# Designing a minibinder against a DUF3108 domain-containing protein

The target is a DUF3108 domain-containing protein from unclassified Acidobacteriota, possibly a single domain of it.

Target sequence: MKPLSRIVITIVVLNFYAHAAPKPHVISLGRWTTVSLGAPDGVSNPLQLKVRPLYVDGKTKEFTTGAAHDVTERTFAVQRIYRINDSLPQQTGPTQWQWQRGGWVLVDRLTGKVQPISLAEFDPDYSAVNWFRDYAAYCGVSDDGGKLFAIIMQIGRRKPLLKKAAGDSTDSQAACVPPVWERNPVRVTFAPNPGQKLTFSVKSHAIDAITQDESEGGE

Starting binder: DEKRKLYKLAKAAVRKYRREGYYAPPGARIMKDLDGKLFIRVLLRNADTGKDVLLDVDLDGNVTTKYEE

Co-folded model of the target and the binder:
């Protein structure tokens, strides 16, 4: 009269929870150290800059400078700095090590990979990158040093979303200040030269759209 | 001019290393040697091995390679 039936369906479901994903790599930035950037002529006062190592699983992967920028919870961007052998060809004596700013790298916390970010027309001495999400805004300079640009790059794209001509460089071209991002709406303002401003709106669609809002000091 | 020529020669020299996993970060430098002759210096990095290679390329297209520790 009393059929006792136990429905036991839950046991199989518990087994797949025991196979959780592998641990992420251990990524950290070390302590700051002040270094000097050498002058090419050897007599000018060196510029001082702060550097810190990027560690991946306890090993130094890169030296970095400046603030890191979180692109996502998984990935961040940071500017590389490195030592270069600055000895001239056929020069005798001890190696002349000098620090030099490099490009930007993307660090993936899950895989531990450190990969260069493609930044068109980027010059480490002129360009100062300011990030908004996965957008990099900076002033660019042509390979021959003659032309200036306002540039927006997006991580994962080969071509700039924006590459607007911003005039010719001068003999004493000052470094570009970092572009300024604003929200509501999303806008970025470039100042490639003193007294020159270029402002662009960025619309997030399936195809990103960039429109120029205003210009001051040039056109 | 000579700067543009050096940048072209540097790009050609770097091409040989790209097949072996090297990339050239920005910041190639035009310099003068002890005789006053122009050359371009490029640092190459292998992202897989962590090795650095320094290339000096002169206006004649000669490439001198130094390895960094």
């Amino acid at each position: 009269m009393k059929p006792l039936s136990r429905i036991v369906i839950t046991i199989v479901v518990l087994n797949f929870y025991a196979h959780a994903a592998p641990k992420p790599h251990v990524i950290s930035l070390g302590r700051w150290t002040t270094v000097s950037l050498g002058a090419p002529d050897g007599v000018s006062n060196p510029l001082q800059l702060k550097v810190r190592p990027l560690y991946v699983d306890g090993k130094t992967k890169e030296f970095t400078t400046g603030a890191a920028h979180d692109v996502t919870e998984r990935t961040f961007a940071v500017q590389r700095i490195y030592r270069i052998n600055d000895s001239l060809p056929q020069q005798t004596g001890p190696t002349q090590w000098q620090w030099q700013r490099g490009g930007w790298v993307l660090v993936d916390r899950l895989t531990g990979k450190v990969q260069p970010i493609s930044l068109a027309e980027f010059d480490p001495d002129y360009s100062a990158v300011n990030w908004f999400r996965d957008y990099a805004a900076y002033c660019g300079v042509s390979d021959d040093g003659g032309k200036l640009f306002a540039i927006i790059m997006q991580i994962g794209r080969r071509k700039p979303l924006l590459k607007k001509a911003a005039g010719d460089s001068t003999d004493s071209q000052a470094a570009c200040v970092p572009p300024v991002w604003e929200r509501n709406p999303v806008r970025v303002t470039f100042a490639p030269n003193p007294g020159q401003k270029l402002t662009f709106s960025v619309k997030s669609h399936a195809i990103d759209a960039i429109t120029q809002d205003e210009s001051e000091g040039g056109e | 001019d000579e700067k543009r020529k050096l940048y072209k020669l540097a790009k050609a020299a770097v091409r040989k290393y790209r097949r072996e996993g090297y990339y050239a970060p920005p910041g190639a430098r035009i310099m003068k040697d002890l005789d006053g002759k122009l050359f371009i210096r490029v640092l190459l990095r292998n992202a897989d091995t962590g090795k650095d290679v320094l290339l000096d390329v002169d206006l004649d297209g000669n490439v001198t390679t130094k390895y960094e520790e």

All structures and binding effects described here are computed, not measured.

## The binder's two ends

Does the E69D variant hold on to the target more tightly? Seemingly not; its predicted grip stays similar. Neither acid makes a steady target contact from the binder's last position, and the starting design remains the current lead.

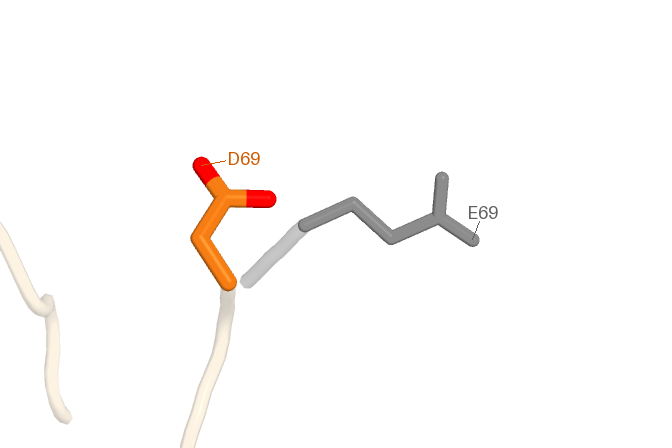
E69D, with no target residue close enough to draw; close-ups show old side chains in gray, new ones in orange and target residues in blue. Each close-up shows one of several predicted models, with close polar atoms joined by dashes; the text follows the consensus of the predictions, so the two can differ.

What does K66A do to binding? It leaves predicted binding about the same and is not kept. The strand 5 lysine only grazes target N85, S87 and L88, while alanine grazes N85 alone. Elsewhere, binder P26 gains a backbone hydrogen bond to target Y82, and some packing on target I84 and W97 disappears.

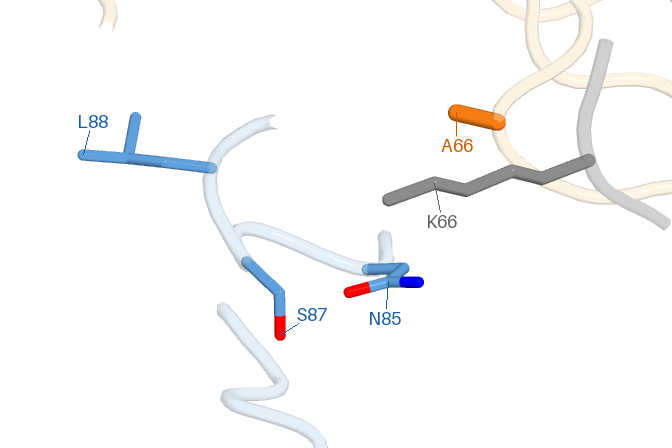
K66A beside target N85, S87 and L88.

Is binding lost with K3E? No, it is predicted to improve, and this becomes the current lead. Neither side chain makes steady target contact from the helix. Binder L43 gains packing on target I84, but the contacts offer no direct explanation.

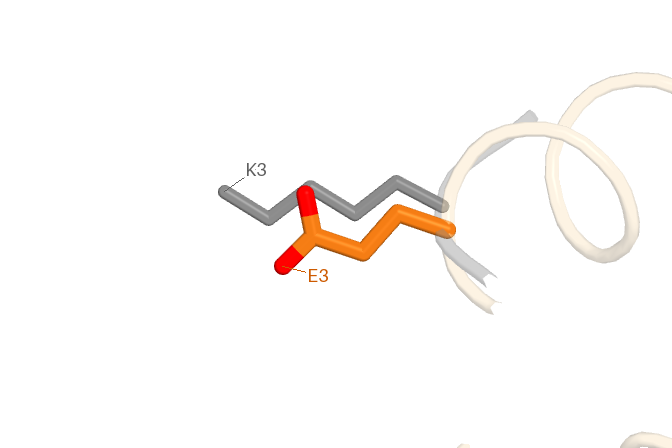
K3E, with no target residue near enough to show.

## Strand 2 and the loops

Does the K32E, A47S and D48Y variant gain or lose affinity? It loses predicted affinity and is dropped. In the current lead, binder K32 brushes target L88, while loop residue A47 makes a backbone hydrogen bond to target K61 and its neighbor D48 skims that lysine. The variant has no reliably modelled placement, so the cause is unclear.

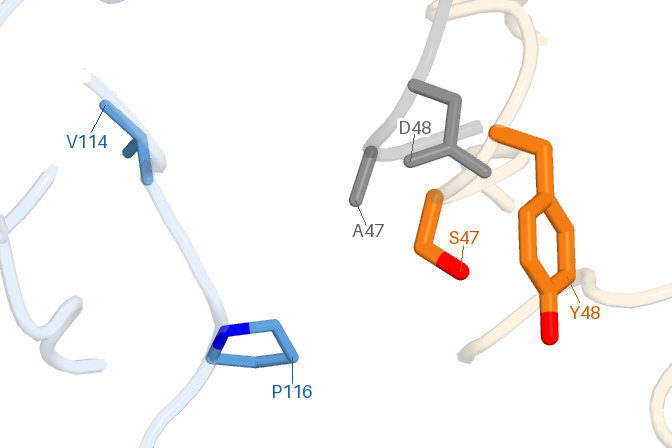
A47S and D48Y with target V114 and P116.

Does E68N favor binding or disfavor it? It favors it in the prediction and joins the current lead. The glutamate hydrogen-bonds to target N85 and rests on W97. Asparagine instead bonds to the target backbone at R83 and N85 and packs against I84, so a short amide that both donates and accepts hydrogen bonds probably suits this strand. Elsewhere, binder D52 gains a salt bridge to target R80, P26 and K66 gain hydrogen bonds, and a few packing contacts go.

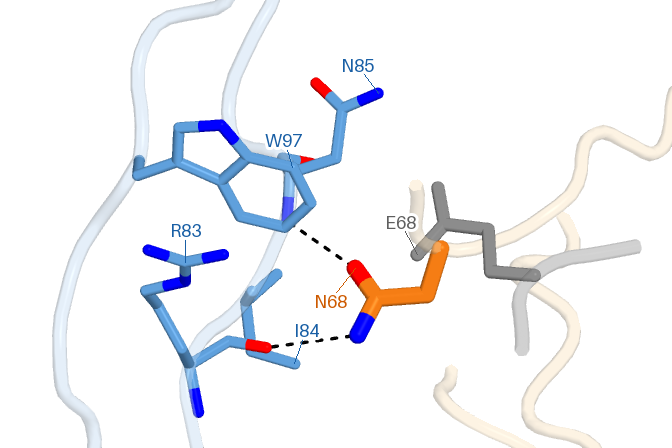
E68N among target R83, I84, N85 and W97.

Does the K32R variant grip the target more tightly? Apparently not; the computed grip is similar, and K32 stays. Both basic side chains merely brush target L88. The backbone bond from binder P26 to target Y82 disappears without evident cost.

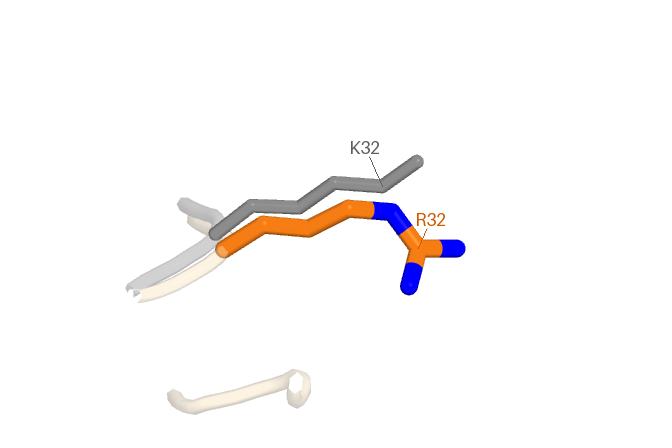
K32R, with no target residue within drawing range.

How does R29K affect binding? It leaves modelled binding essentially unchanged, and R29 is retained. Either residue forms a salt bridge from strand 2 to target D86, suggesting that the positive charge is what counts. Binder L34 loses its packing on target Q91.

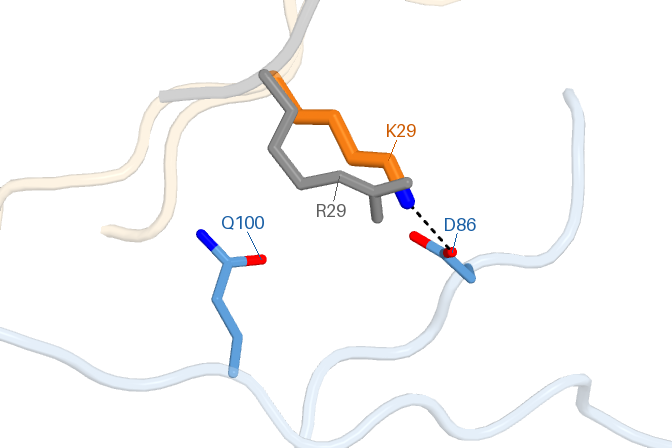
R29K near target D86 and Q100.

## Side chains near the target's acidic residues

Is binding lost with R4E, M31Q and L34Q? Yes, predicted binding declines, and the set is discarded. Binder R4 packs against target D144 and forms a salt bridge with it; glutamate, sharing the aspartate's charge, makes no steady contact. Binder Q31, like the methionine, only skims target D86, and Q34 keeps target L88 but lets go of Q91. Contacts elsewhere shift both ways. The lost charge pair and the more polar loop are both plausible causes.

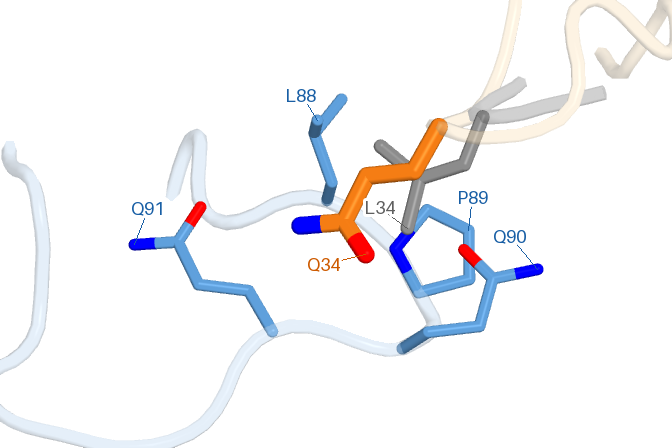
L34Q against target L88, P89, Q90 and Q91.

Does the R4H, R45Y and E69I variant gain or lose affinity? It loses a great deal of predicted affinity and is set aside. Binder H4 gives up the contacts with target D144. On strand 3, Y45 replaces arginine's salt bridge to target E62 with a hydrogen bond and loses the bond to the target's K61 backbone, though it also removes a like charge beside target R80. Binder I69 adds a backbone bond to target N85. The two lost salt bridges may explain the drop, but neither is tested alone.

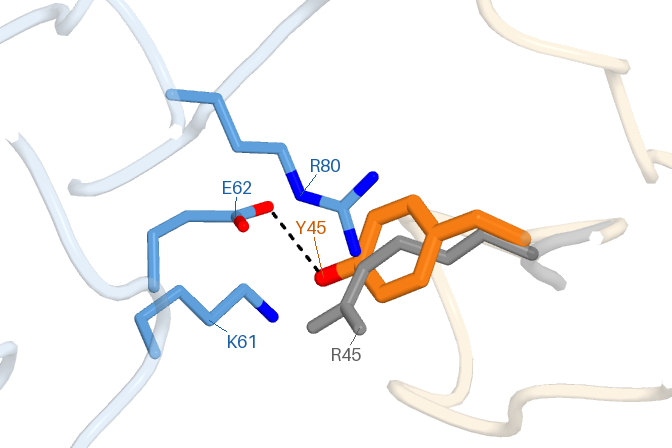
R45Y with target K61, E62 and R80.

## The loops near target Y82 and K61

Does P26F favor binding or disfavor it? The prediction disfavors it, so proline stays. Proline lies against target G103, F122 and P124, with a backbone bond to Y82. Phenylalanine keeps G103 and F122 and adds G102, but loses P124 and that bond, while binder R45 and D52 lose contacts with target R80. The compact, rigid proline probably fits this surface and shapes the loop better.

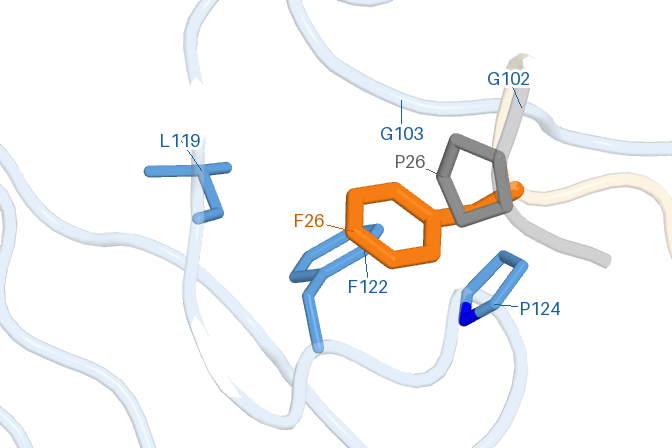
P26F beside target G102, G103, L119, F122 and P124.

Does the A47G variant hold the target more tightly? Seemingly not; its predicted hold is much the same, and alanine remains. Both residues sit at the fringe of target K61, so the methyl group appears to contribute little.

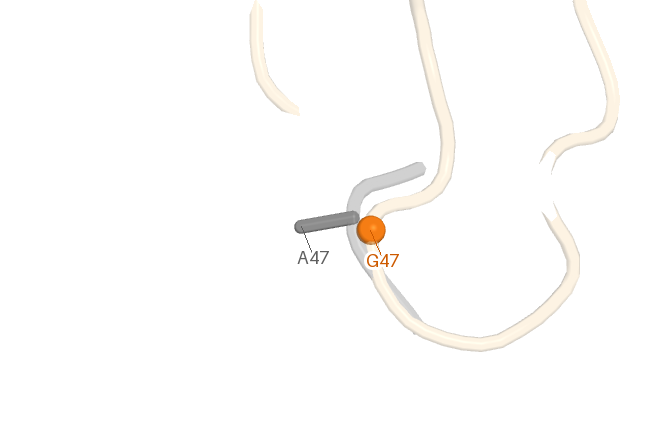
A47G, with no target residue close enough to appear.

What does P25F do to binding? It enhances predicted binding and enters the current lead. This proline makes only glancing contact with target R80 and Y82, whereas phenylalanine packs on both. A broad ring likely suits the flat arginine and tyrosine groups. Binder N68 also gains packing on target W97, although R45 and D52 again lose contacts with target R80.

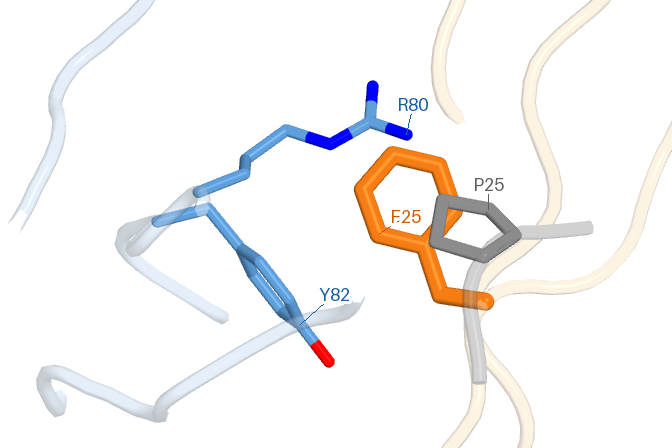
P25F next to target R80 and Y82.

## The target's stretch from R80 to Q91

Is binding lost with Y7K, L34F and L43M? No, a gain is predicted, and all three are carried forward. Binder K7 packs on target D144 as tyrosine does, now with a complementary charge. Binder F34 offers target L88 and Q91 a larger nonpolar face than leucine, and flexible M43 reaches target I84 as well as Y82. Any of these could help, and their shares cannot be separated.

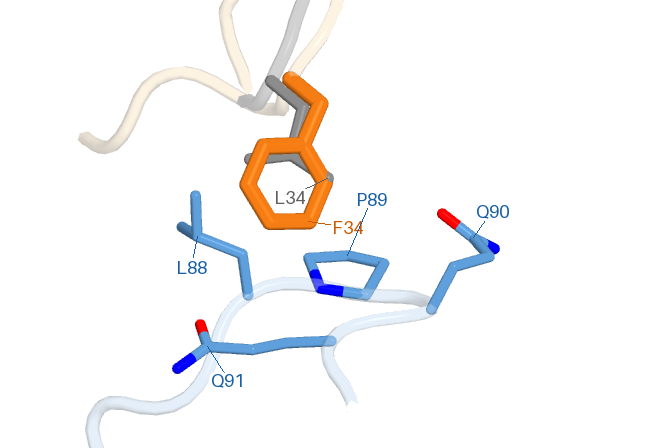
L34F alongside target L88, P89, Q90 and Q91.

Does the Y23D, R41Q and M43Q variant gain or lose affinity? Its computed affinity falls sharply, and it is not kept. The binder settles into a different pose. Its D23 still touches target P116 but hydrogen-bonds to Q115 instead of R80. Binder R41 packs on target I84 and bonds to the backbone of N85 and S87, whereas Q41 only grazes I84. Binder Q43 trades packing on target Y82 and I84 for a hydrogen bond to R80. Together, these polar replacements probably cover the nonpolar patch poorly.

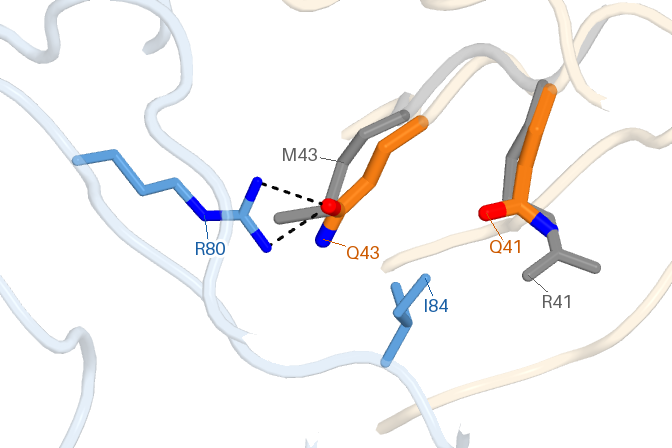
R41Q and M43Q with target R80 and I84, the old binder laid onto the new pose.

Do Y23W, F34S and R41M favor binding or disfavor it? They strongly disfavor it in the prediction and are dropped. No trustworthy pose emerges, so explanations are tentative. Tryptophan lacks the hydroxyl that binder Y23 can offer target R80, serine has little surface for target L88 and Q91, and methionine cannot reproduce arginine's hydrogen bonds to the target backbone.

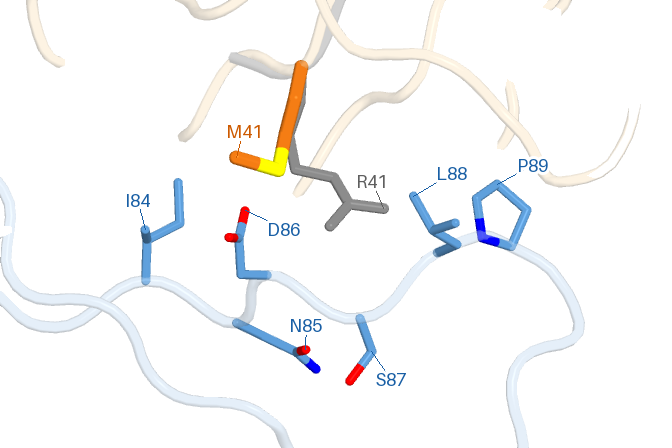
R41M by target I84 through P89, the variant laid onto the earlier design's pose.

Does the M31K variant hold on more tightly? Seemingly yes; predicted binding improves, and it becomes the current lead. Methionine simply rests against target D86, while lysine forms a salt bridge with it. Binder R29 leaves D86 to pair with target D125, pack on P40 and bond to the G38 backbone. Engaging both acids plausibly outweighs the hydrogen bonds lost from binder G27 and K66.

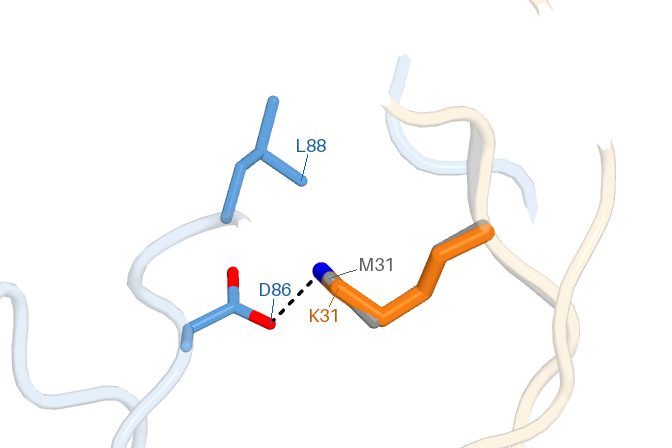
M31K near target D86 and L88.

## What the target wants

The best design overall carries K3E, Y7K, P25F, M31K, L34F, L43M and E68N. It is predicted to bind far better than the start, with a confidently modelled interface.

Final binder: DEERKLKKLAKAAVRKYRREGYYAFPGARIKKDFDGKLFIRVMLRNADTGKDVLLDVDLDGNVTTKYNE

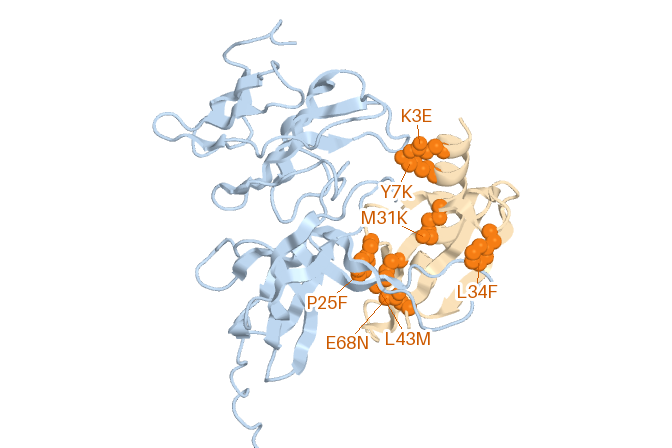
The final complex, with the target pale blue, the binder pale orange and side chains that differ from the start as orange spheres.

The predictions favor positive charges facing the target's acids: binder R4, K7 and K11 at target D143 and D144, K31 at D86, R29 at D125 and R45 at E62.

They also favor nonpolar cover for the target's Y82, I84, L88 and P89, supplied by binder F25, F34, F39, M43 and L54. Binder Y23 lies on target P116, and compact P26 on F122 and P124. The target backbone from R83 to S87 suits hydrogen-bonding side chains, here binder R41 and N68. An acid at binder position 3 is preferred for unclear reasons, while positions 32, 47, 66 and 69 tolerate the single substitutions tried.

The predictions argue against phenylalanine at binder position 26. They also caution against replacing Y23, R4, R41 or R45, or making positions 34 and 43 polar, though that evidence comes only from combined substitutions.